# Editing a minibinder against an IrrE N-terminal-like domain-containing protein

Target, an IrrE N-terminal-like domain-containing protein: MEELEKLASQYGYKVLFFSPEFWGRAGVIDHVKKIIFVNAMADPITIKKVIYHELGHKDHNPANYDRLREKYELQANKAMLQNLVAEELKTVELQDFNILQFCQKYQLKESYYMDMLYSMLD

Starting binder: SLADYYMSKKSKKERIEIAKSMINLIKEYDPELAKKLLGSGPESIEFRRSFLKENFGINLEDILESEQ

Structure prediction before any mutation:
Amino acid sequence: MEELEKLASQYGYKVLFFSPEFWGRAGVIDHVKKIIFVNAMADPITIKKVIYHELGHKDHNPANYDRLREKYELQANKAMLQNLVAEELKTVELQDFNILQFCQKYQLKESYYMDMLYSMLD
Amino acid sequence: SLADYYMSKKSKKERIEIAKSMINLIKEYDPELAKKLLGSGPESIEFRRSFLKENFGINLEDILESEQ
């Protein structure tokens, strides 16, 4: 948690939590007040994924979100994936990186992320 | 809880501003939840009271006073 808060603060963002009882969304970003809100029921892996995903929206314009929803979400998912890959490569050699084990570890849908991972690791 | 832990470090003024932030995000991304949260009926008032208390530790009065 401290490492993720430190990363968010490098971009001026605070990390806060909310009760899933009132809103089932995994996370959301406030670009004006620079807050990332995370669902409090999330496990540690999910918290990490949500924070990286929401930080992927930091340069997105909220006014364009309805029009560019699919593009912005794809970009945020790619940003999340890049951070997870970079973190993993601090302790695992590139030649030993196992894409399927990585997807299992981070609970990533293989059919969605496989091509992105091949591109990043090529 | 994680929500309580992080919110306990904030002043009441800060918690009110954070609550306004989340309400605006709900309006933007979940209009049906916004209708439930901001309605005038007794169910909405109780939902809003619980929402403010559980997430931010503030009362309805705190929001009303902040608009003076």

Every complex described here is a computed model, and every binding outcome is a prediction rather than a measurement.

## Round 1: leucine 33 to phenylalanine

Problem: Leu33, in the binder's helix 3, rests against target Trp23. What does phenylalanine do here?

Solution: It is predicted to diminish binding sharply, so the starting design stays. Phe33 touches target Phe22 as well as Trp23, and these contacts do not explain the loss.

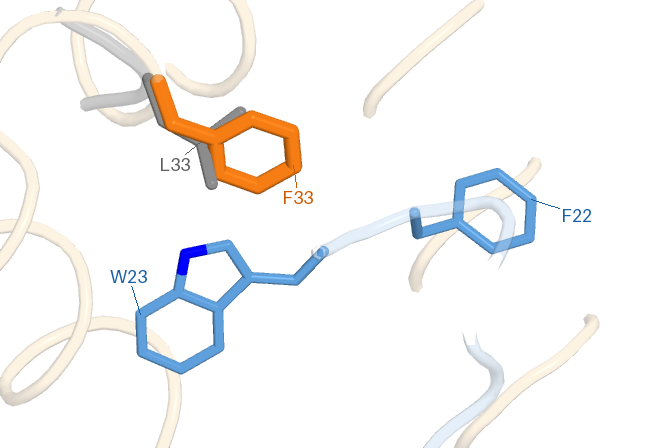
Leucine 33 to phenylalanine beside Phe22 and Trp23, with the old side chain gray, the new one orange and target residues blue. Throughout, dashed lines are the polar contacts of just the one model drawn; some don't hold up in repeat predictions, and the text doesn't count them.

## Round 2: serine 21 to alanine

Problem: Ser21, in binder helix 2, hydrogen-bonds to target Asp30 and touches Lys33 and Phe37. How does alanine compare?

Solution: The edit is predicted to be beneficial and is carried forward. Ala21 only grazes Asp30 and Lys33, and binder Glu17 loses a backbone hydrogen bond to Lys33. Alanine's preference for helices may outweigh the lost contacts.

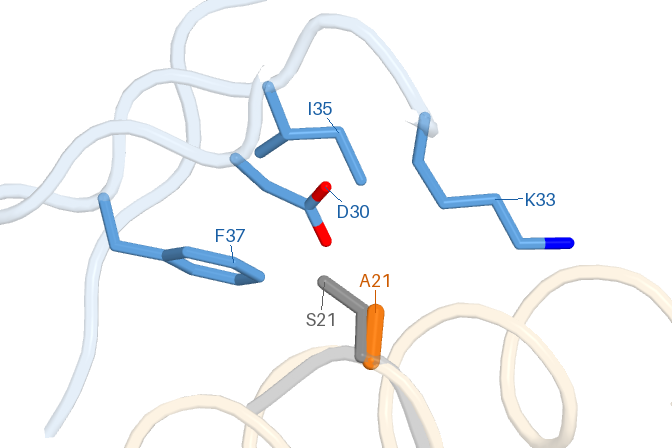
Serine 21 to alanine, with target Asp30, Lys33, Ile35 and Phe37.

## Round 3: alanine 21 to glycine

Problem: The binder's new Ala21 just brushes target Asp30 and Lys33. What happens when glycine removes its methyl group?

Solution: Glycine is predicted to be strongly deleterious, and Ala21 stays. The model cannot place this binder reliably, perhaps because glycine loosens helix 2.

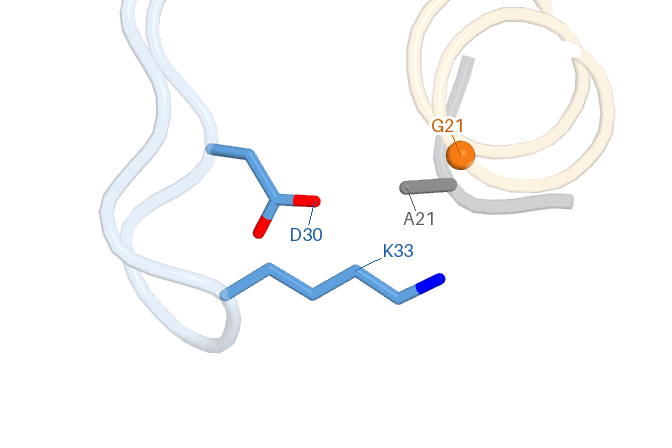
Alanine 21 to glycine, with target Asp30 and Lys33.

## Round 4: leucine 25 to phenylalanine, phenylalanine 51 to leucine

Problem: Binder Leu25 (helix 2) contacts target Val28, Asp30 and Phe37, while binder Phe51 (helix 4) meets target Phe22. What if they trade side chains?

Solution: The pair is predicted to diminish binding greatly and is dropped. No dependable binding arrangement emerges, and neither edit can be blamed individually.

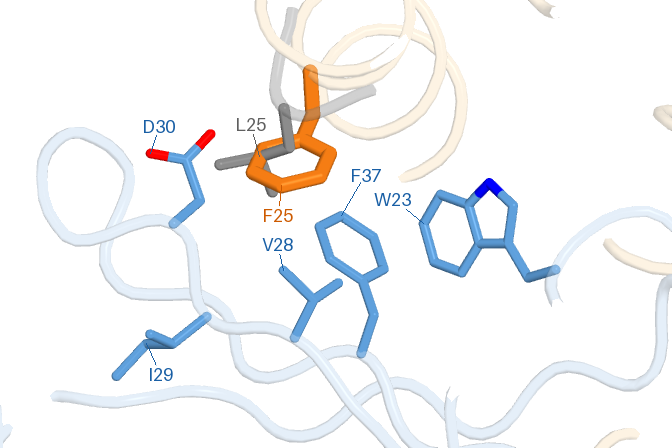
Leucine 25 to phenylalanine, with target Trp23, Val28, Asp30 and Phe37.

## Round 5: glutamate 14 to alanine

Problem: Glu14, in binder helix 2, makes no consistent contact with the target. How does alanine fare?

Solution: It is predicted to be highly deleterious, so Glu14 remains. The binder's placement becomes uncertain. Direct contacts offer no explanation, though the negative charge might matter at longer range.

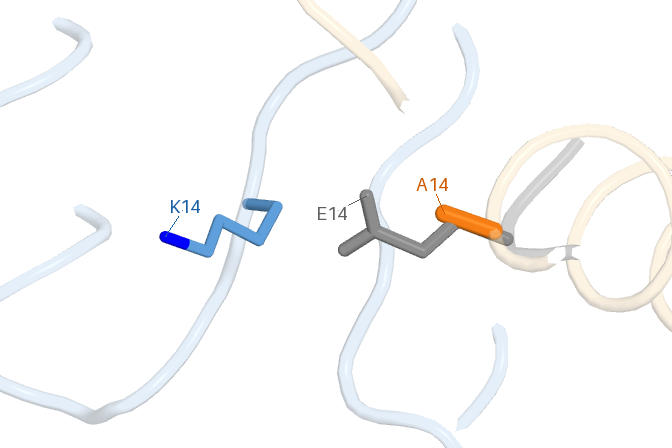
Glutamate 14 to alanine, with target Lys14.

## Round 6: serine 50 to arginine, phenylalanine 51 to glycine

Problem: Ser50 and Phe51, in binder helix 4, both lie against target Phe22. What follows from substituting arginine and glycine?

Solution: Together they are predicted to boost binding, and both are kept. Arg50 has no stable target contact, and Gly51 scarcely reaches Phe22. Binder Ile26 and Leu37 now meet Phe22, and binder Asn55 gains a hydrogen bond to target Ser19. Binder Tyr29 and Glu54 lose target Arg25 and Phe22, respectively. Repacking around Phe22 may explain the gain, which cannot be assigned to either edit alone.

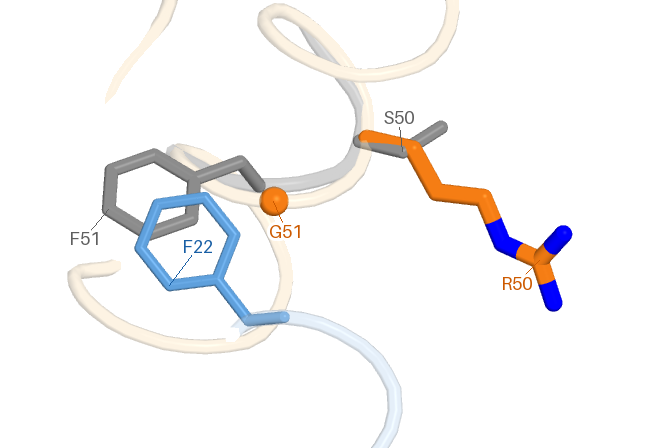
Serine 50 to arginine and phenylalanine 51 to glycine, with target Phe22.

## Round 7: alanine 3 to isoleucine

Problem: Ala3, in binder helix 1, touches target Phe17. What does the larger, branched isoleucine do?

Solution: Predicted to be beneficial, it joins the best design so far. Ile3 keeps Phe17 and adds target Phe18, Ser19 and Ala40, probably burying more of this largely nonpolar patch.

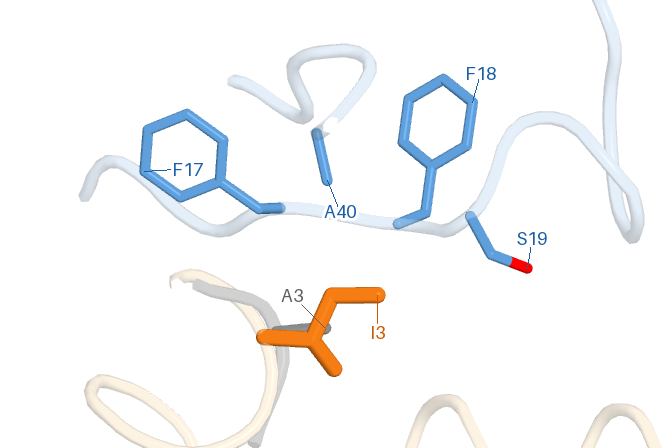
Alanine 3 to isoleucine, with target Phe17, Phe18, Ser19 and Ala40.

## Round 8: methionine 22 to tyrosine

Problem: Met22, in binder helix 2, sits among target Phe18, Phe22, Trp23 and Phe37. How does tyrosine compare?

Solution: Tyrosine is predicted to diminish binding substantially, so Met22 stays. Tyr22 keeps the other rings but loses target Phe22, as does binder Asn55, and the salt bridge from binder Glu17 to target Lys33 disappears. Flexible methionine probably fits this aromatic cluster better than a rigid ring.

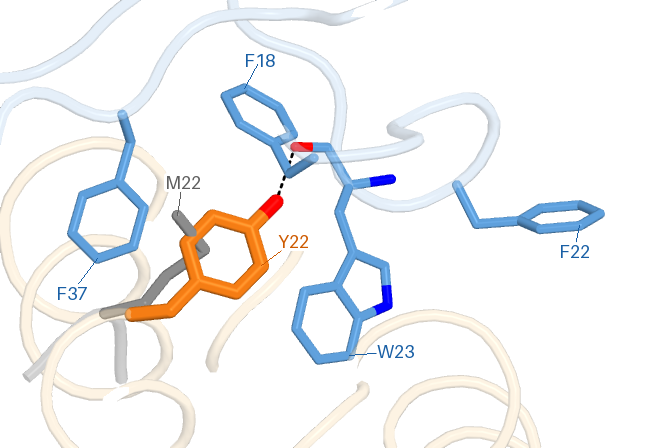
Methionine 22 to tyrosine, with target Phe18, Phe22, Trp23 and Phe37.

## Round 9: phenylalanine 56 to glutamine

Problem: Phe56, in binder helix 4, leans on target Phe22. What is the effect of glutamine?

Solution: The edit is predicted to be strongly deleterious and is discarded. The modeled complex is unreliable. A polar amide is probably a poor substitute for ring-against-ring packing.

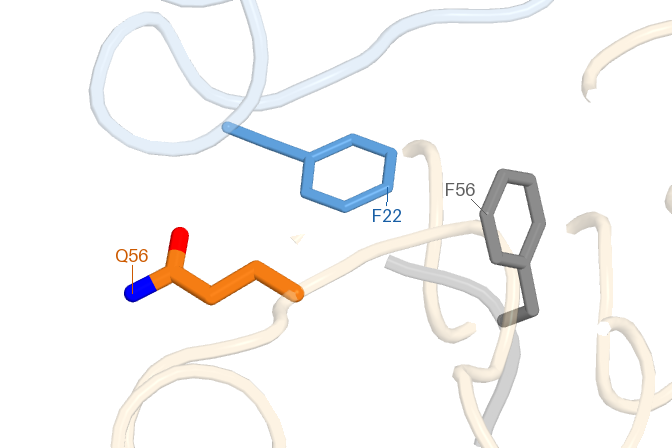
Phenylalanine 56 to glutamine, overlaid on the earlier pose, with target Phe22.

## Round 10: isoleucine 3 to phenylalanine, isoleucine 26 to tyrosine

Problem: Binder Ile3 covers target Phe17, Phe18, Ser19 and Ala40, and binder Ile26 (helix 2) contacts target Phe22 and Trp23. What if both become aromatic?

Solution: Both isoleucines stay, as the pair is predicted to diminish binding severely. The binder finds no convincing position. Either ring might crowd the interface, but their effects are not separated.

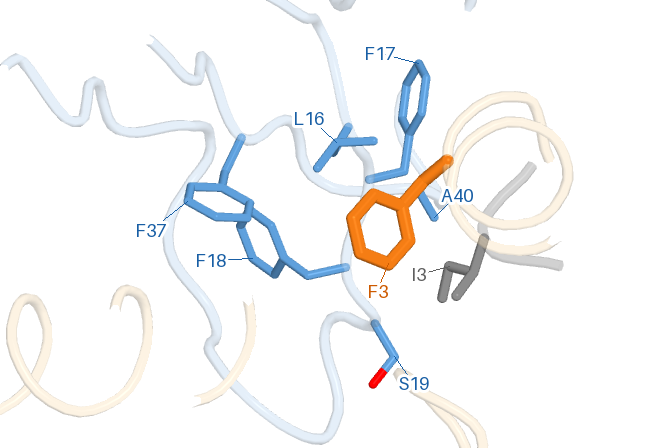
Isoleucine 3 to phenylalanine, overlaid on the earlier pose, with target Phe17, Phe18, Ser19 and Ala40.

## Round 11: leucine 25 to tryptophan

Problem: In the best design so far, Leu25 touches target Trp23, Val28, Asp30 and Phe37. How does tryptophan fare?

Solution: It is predicted to be highly deleterious, and Leu25 is retained. The model gives no trustworthy placement, possibly because the double ring overfills the site.

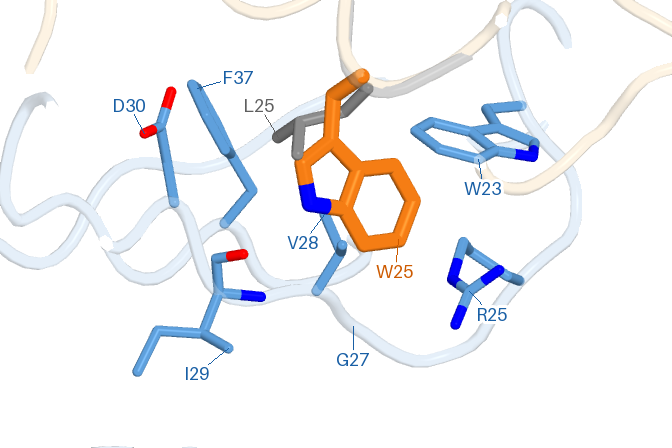
Leucine 25 to tryptophan, overlaid on the earlier pose, with target Trp23, Val28, Asp30 and Phe37.

## Round 12: leucine 25 to tyrosine

Problem: What if binder Leu25, among those same target residues, becomes tyrosine?

Solution: This edit is also predicted to diminish binding greatly and is dropped. Placement is again uncertain. The aromatic variants together suggest a site sized for leucine, although phenylalanine appears only alongside another edit.

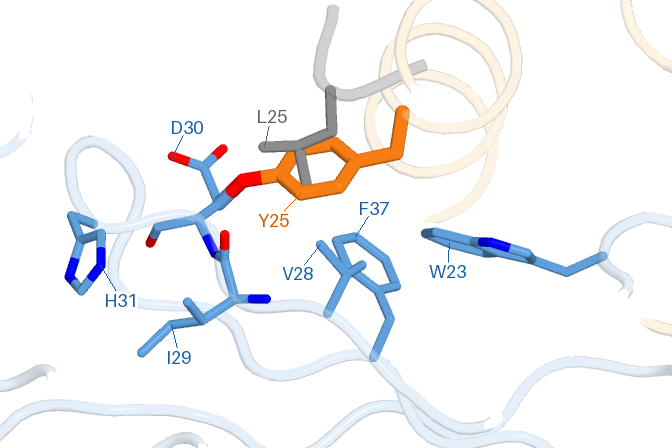
Leucine 25 to tyrosine, with target Trp23, Val28, Asp30 and Phe37.

## Round 13: isoleucine 3 to tyrosine

Problem: Binder Ile3 spans target Phe17, Phe18, Ser19 and Ala40. What does tyrosine do there?

Solution: Tyrosine is predicted to be strongly deleterious, so Ile3 stays. Tyr3 loses Phe18 but keeps the rest, while binder Ala21 settles against target Lys33. A compact aliphatic group may suit this patch better than a long, flat ring.

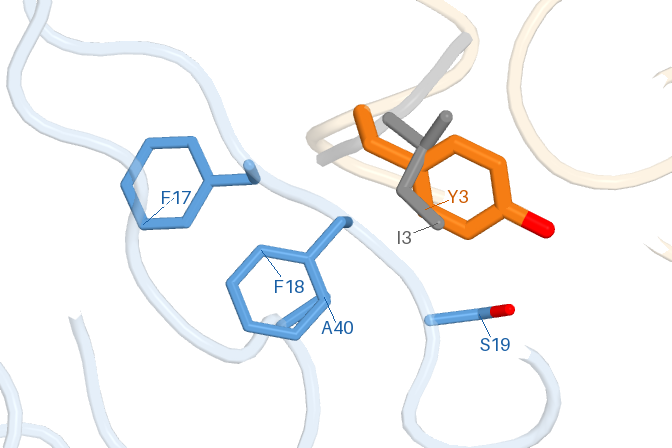
Isoleucine 3 to tyrosine, with target Phe17, Phe18, Ser19 and Ala40.

## Round 14: alanine 21 to leucine, leucine 37 to tyrosine

Problem: Binder Ala21 skims target Asp30 and Lys33, and binder Leu37 (helix 3) meets target Phe22. What happens when both grow?

Solution: The combination is predicted to diminish binding sharply and is set aside. Leu21 contacts target Lys33 and Phe37, while Tyr37 touches Phe22 and hydrogen-bonds to its backbone. Binder Leu2 loses target Phe17, and binder Tyr6 trades target Glu5 for a hydrogen bond to Phe17's backbone. Bulk at either position may shift helix 1.

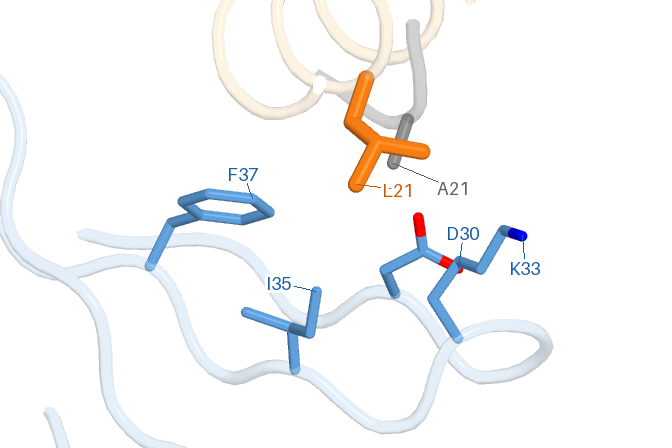
Alanine 21 to leucine, with target Asp30, Lys33, Ile35 and Phe37.

## Round 15: alanine 21 to arginine

Problem: Binder Ala21 lies just within reach of target Asp30 and Lys33. How does positively charged arginine compare?

Solution: Arginine is predicted to be highly deleterious, leaving Ala21 in place. No reliable complex results. Crowding or repulsion from Lys33 may outweigh any attraction to Asp30.

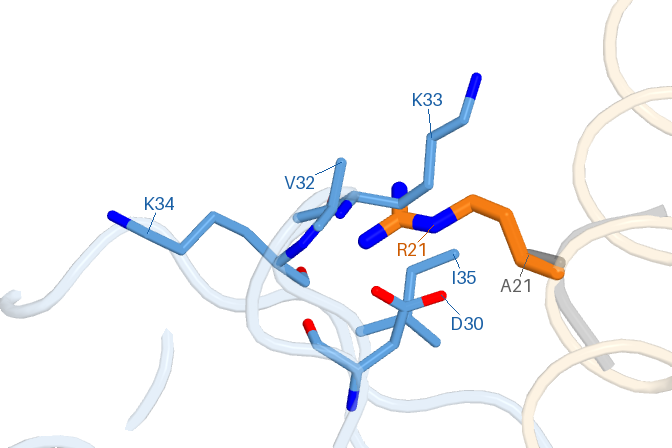
Alanine 21 to arginine, overlaid on the earlier pose, with target Asp30, Lys33 and Lys34.

## Round 16: leucine 2 to phenylalanine

Problem: Leu2, in binder helix 1, rests on target Phe17. What does phenylalanine change?

Solution: It is predicted to diminish binding substantially, so Leu2 remains. Phe2 still meets Phe17, but binder Tyr6 loses target Glu5 and binder Met7 loses target Leu16. Despite new contacts from binder Ala21 and Asn55, the ring may unseat helix 1.

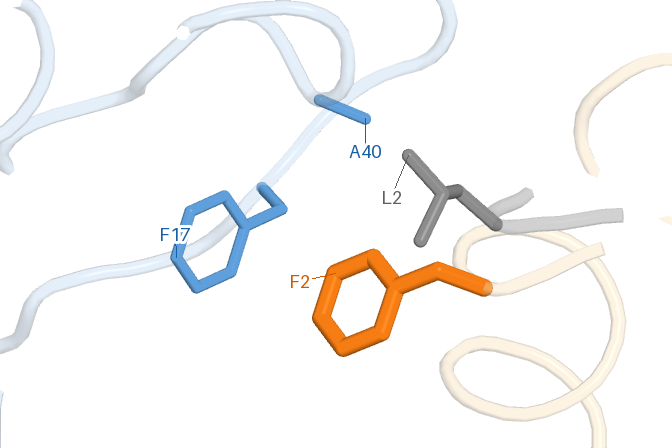
Leucine 2 to phenylalanine, with the old binder overlaid on the new pose beside target Phe17 and Ala40.

## Round 17: leucine 33 to methionine

Problem: Binder Leu33 still contacts target Trp23. How does methionine fare?

Solution: The edit is predicted to be neutral, and Leu33 stays. Met33 only brushes target Phe22 and Trp23. Binder Phe47 gains target Glu21, while binder Tyr29 loses Trp23. A flexible chain may be easier to accommodate here than phenylalanine's ring.

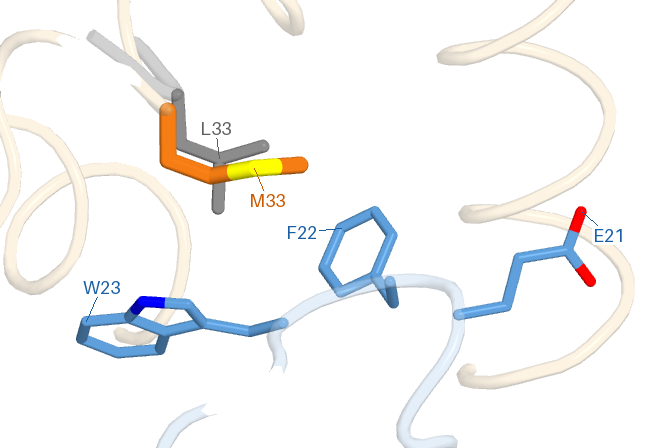
Leucine 33 to methionine, with target Glu21, Phe22 and Trp23.

## Round 18: isoleucine 3 to proline

Problem: Binder Ile3 lies against target Phe17, Phe18, Ser19 and Ala40. What is the effect of proline?

Solution: Proline is predicted to be neutral and is not adopted. Pro3 keeps all but Ser19, and binder Leu2 and Tyr6 gain target Ala40 and Leu16, respectively. Proline is often tolerated in a helix's first turn, and its compact ring probably covers the patch much as isoleucine does.

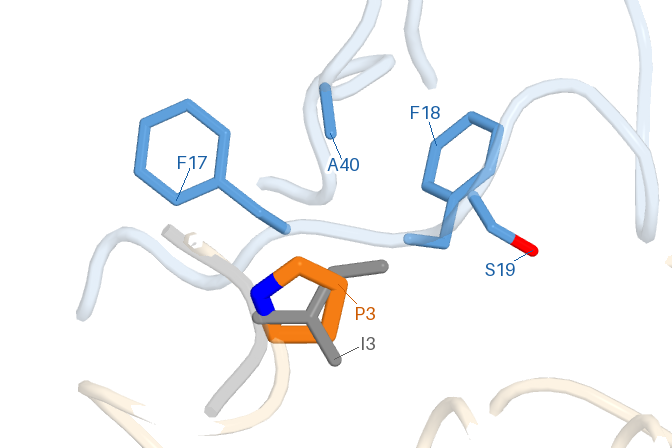
Isoleucine 3 to proline, with target Phe17, Phe18, Ser19 and Ala40.

## The final design and what the target wants

The best design overall combines serine 21 to alanine, serine 50 to arginine, phenylalanine 51 to glycine and alanine 3 to isoleucine. Together these edits are predicted to boost binding greatly over the start, and the interface is modeled with confidence.

Final binder: SLIDYYMSKKSKKERIEIAKAMINLIKEYDPELAKKLLGSGPESIEFRRRGLKENFGINLEDILESEQ

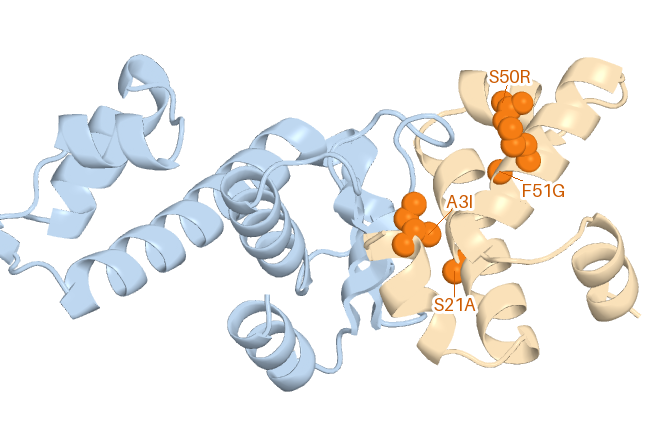
The final complex, with the target pale blue, the binder pale orange and side chains that differ from the start as orange spheres.

The predictions favor closely fitted nonpolar side chains around the target's aromatic residues. At target Phe17 and Phe18, that means binder Leu2 and a compact isoleucine or proline at position 3. Between target Trp23 and Phe37, it means the binder's flexible Met22 and branched Leu25. Binder Ile26, Leu37, Phe47 and Phe56 surround target Phe22, with Arg50 and Gly51 favored as a pair.

Polar contacts complete the modeled interface: binder Tyr6, Glu17, Asp30 and Asn55 pair with target Glu5, Lys33, Trp23 and Ser19, respectively. In the binder, the predictions also favor small, helix-forming alanine at position 21, leucine or methionine at 33, and keeping Glu14 and Phe56. They argue against glycine or arginine at 21, and against aromatic replacements at 2, 3, 22, 25 and 33.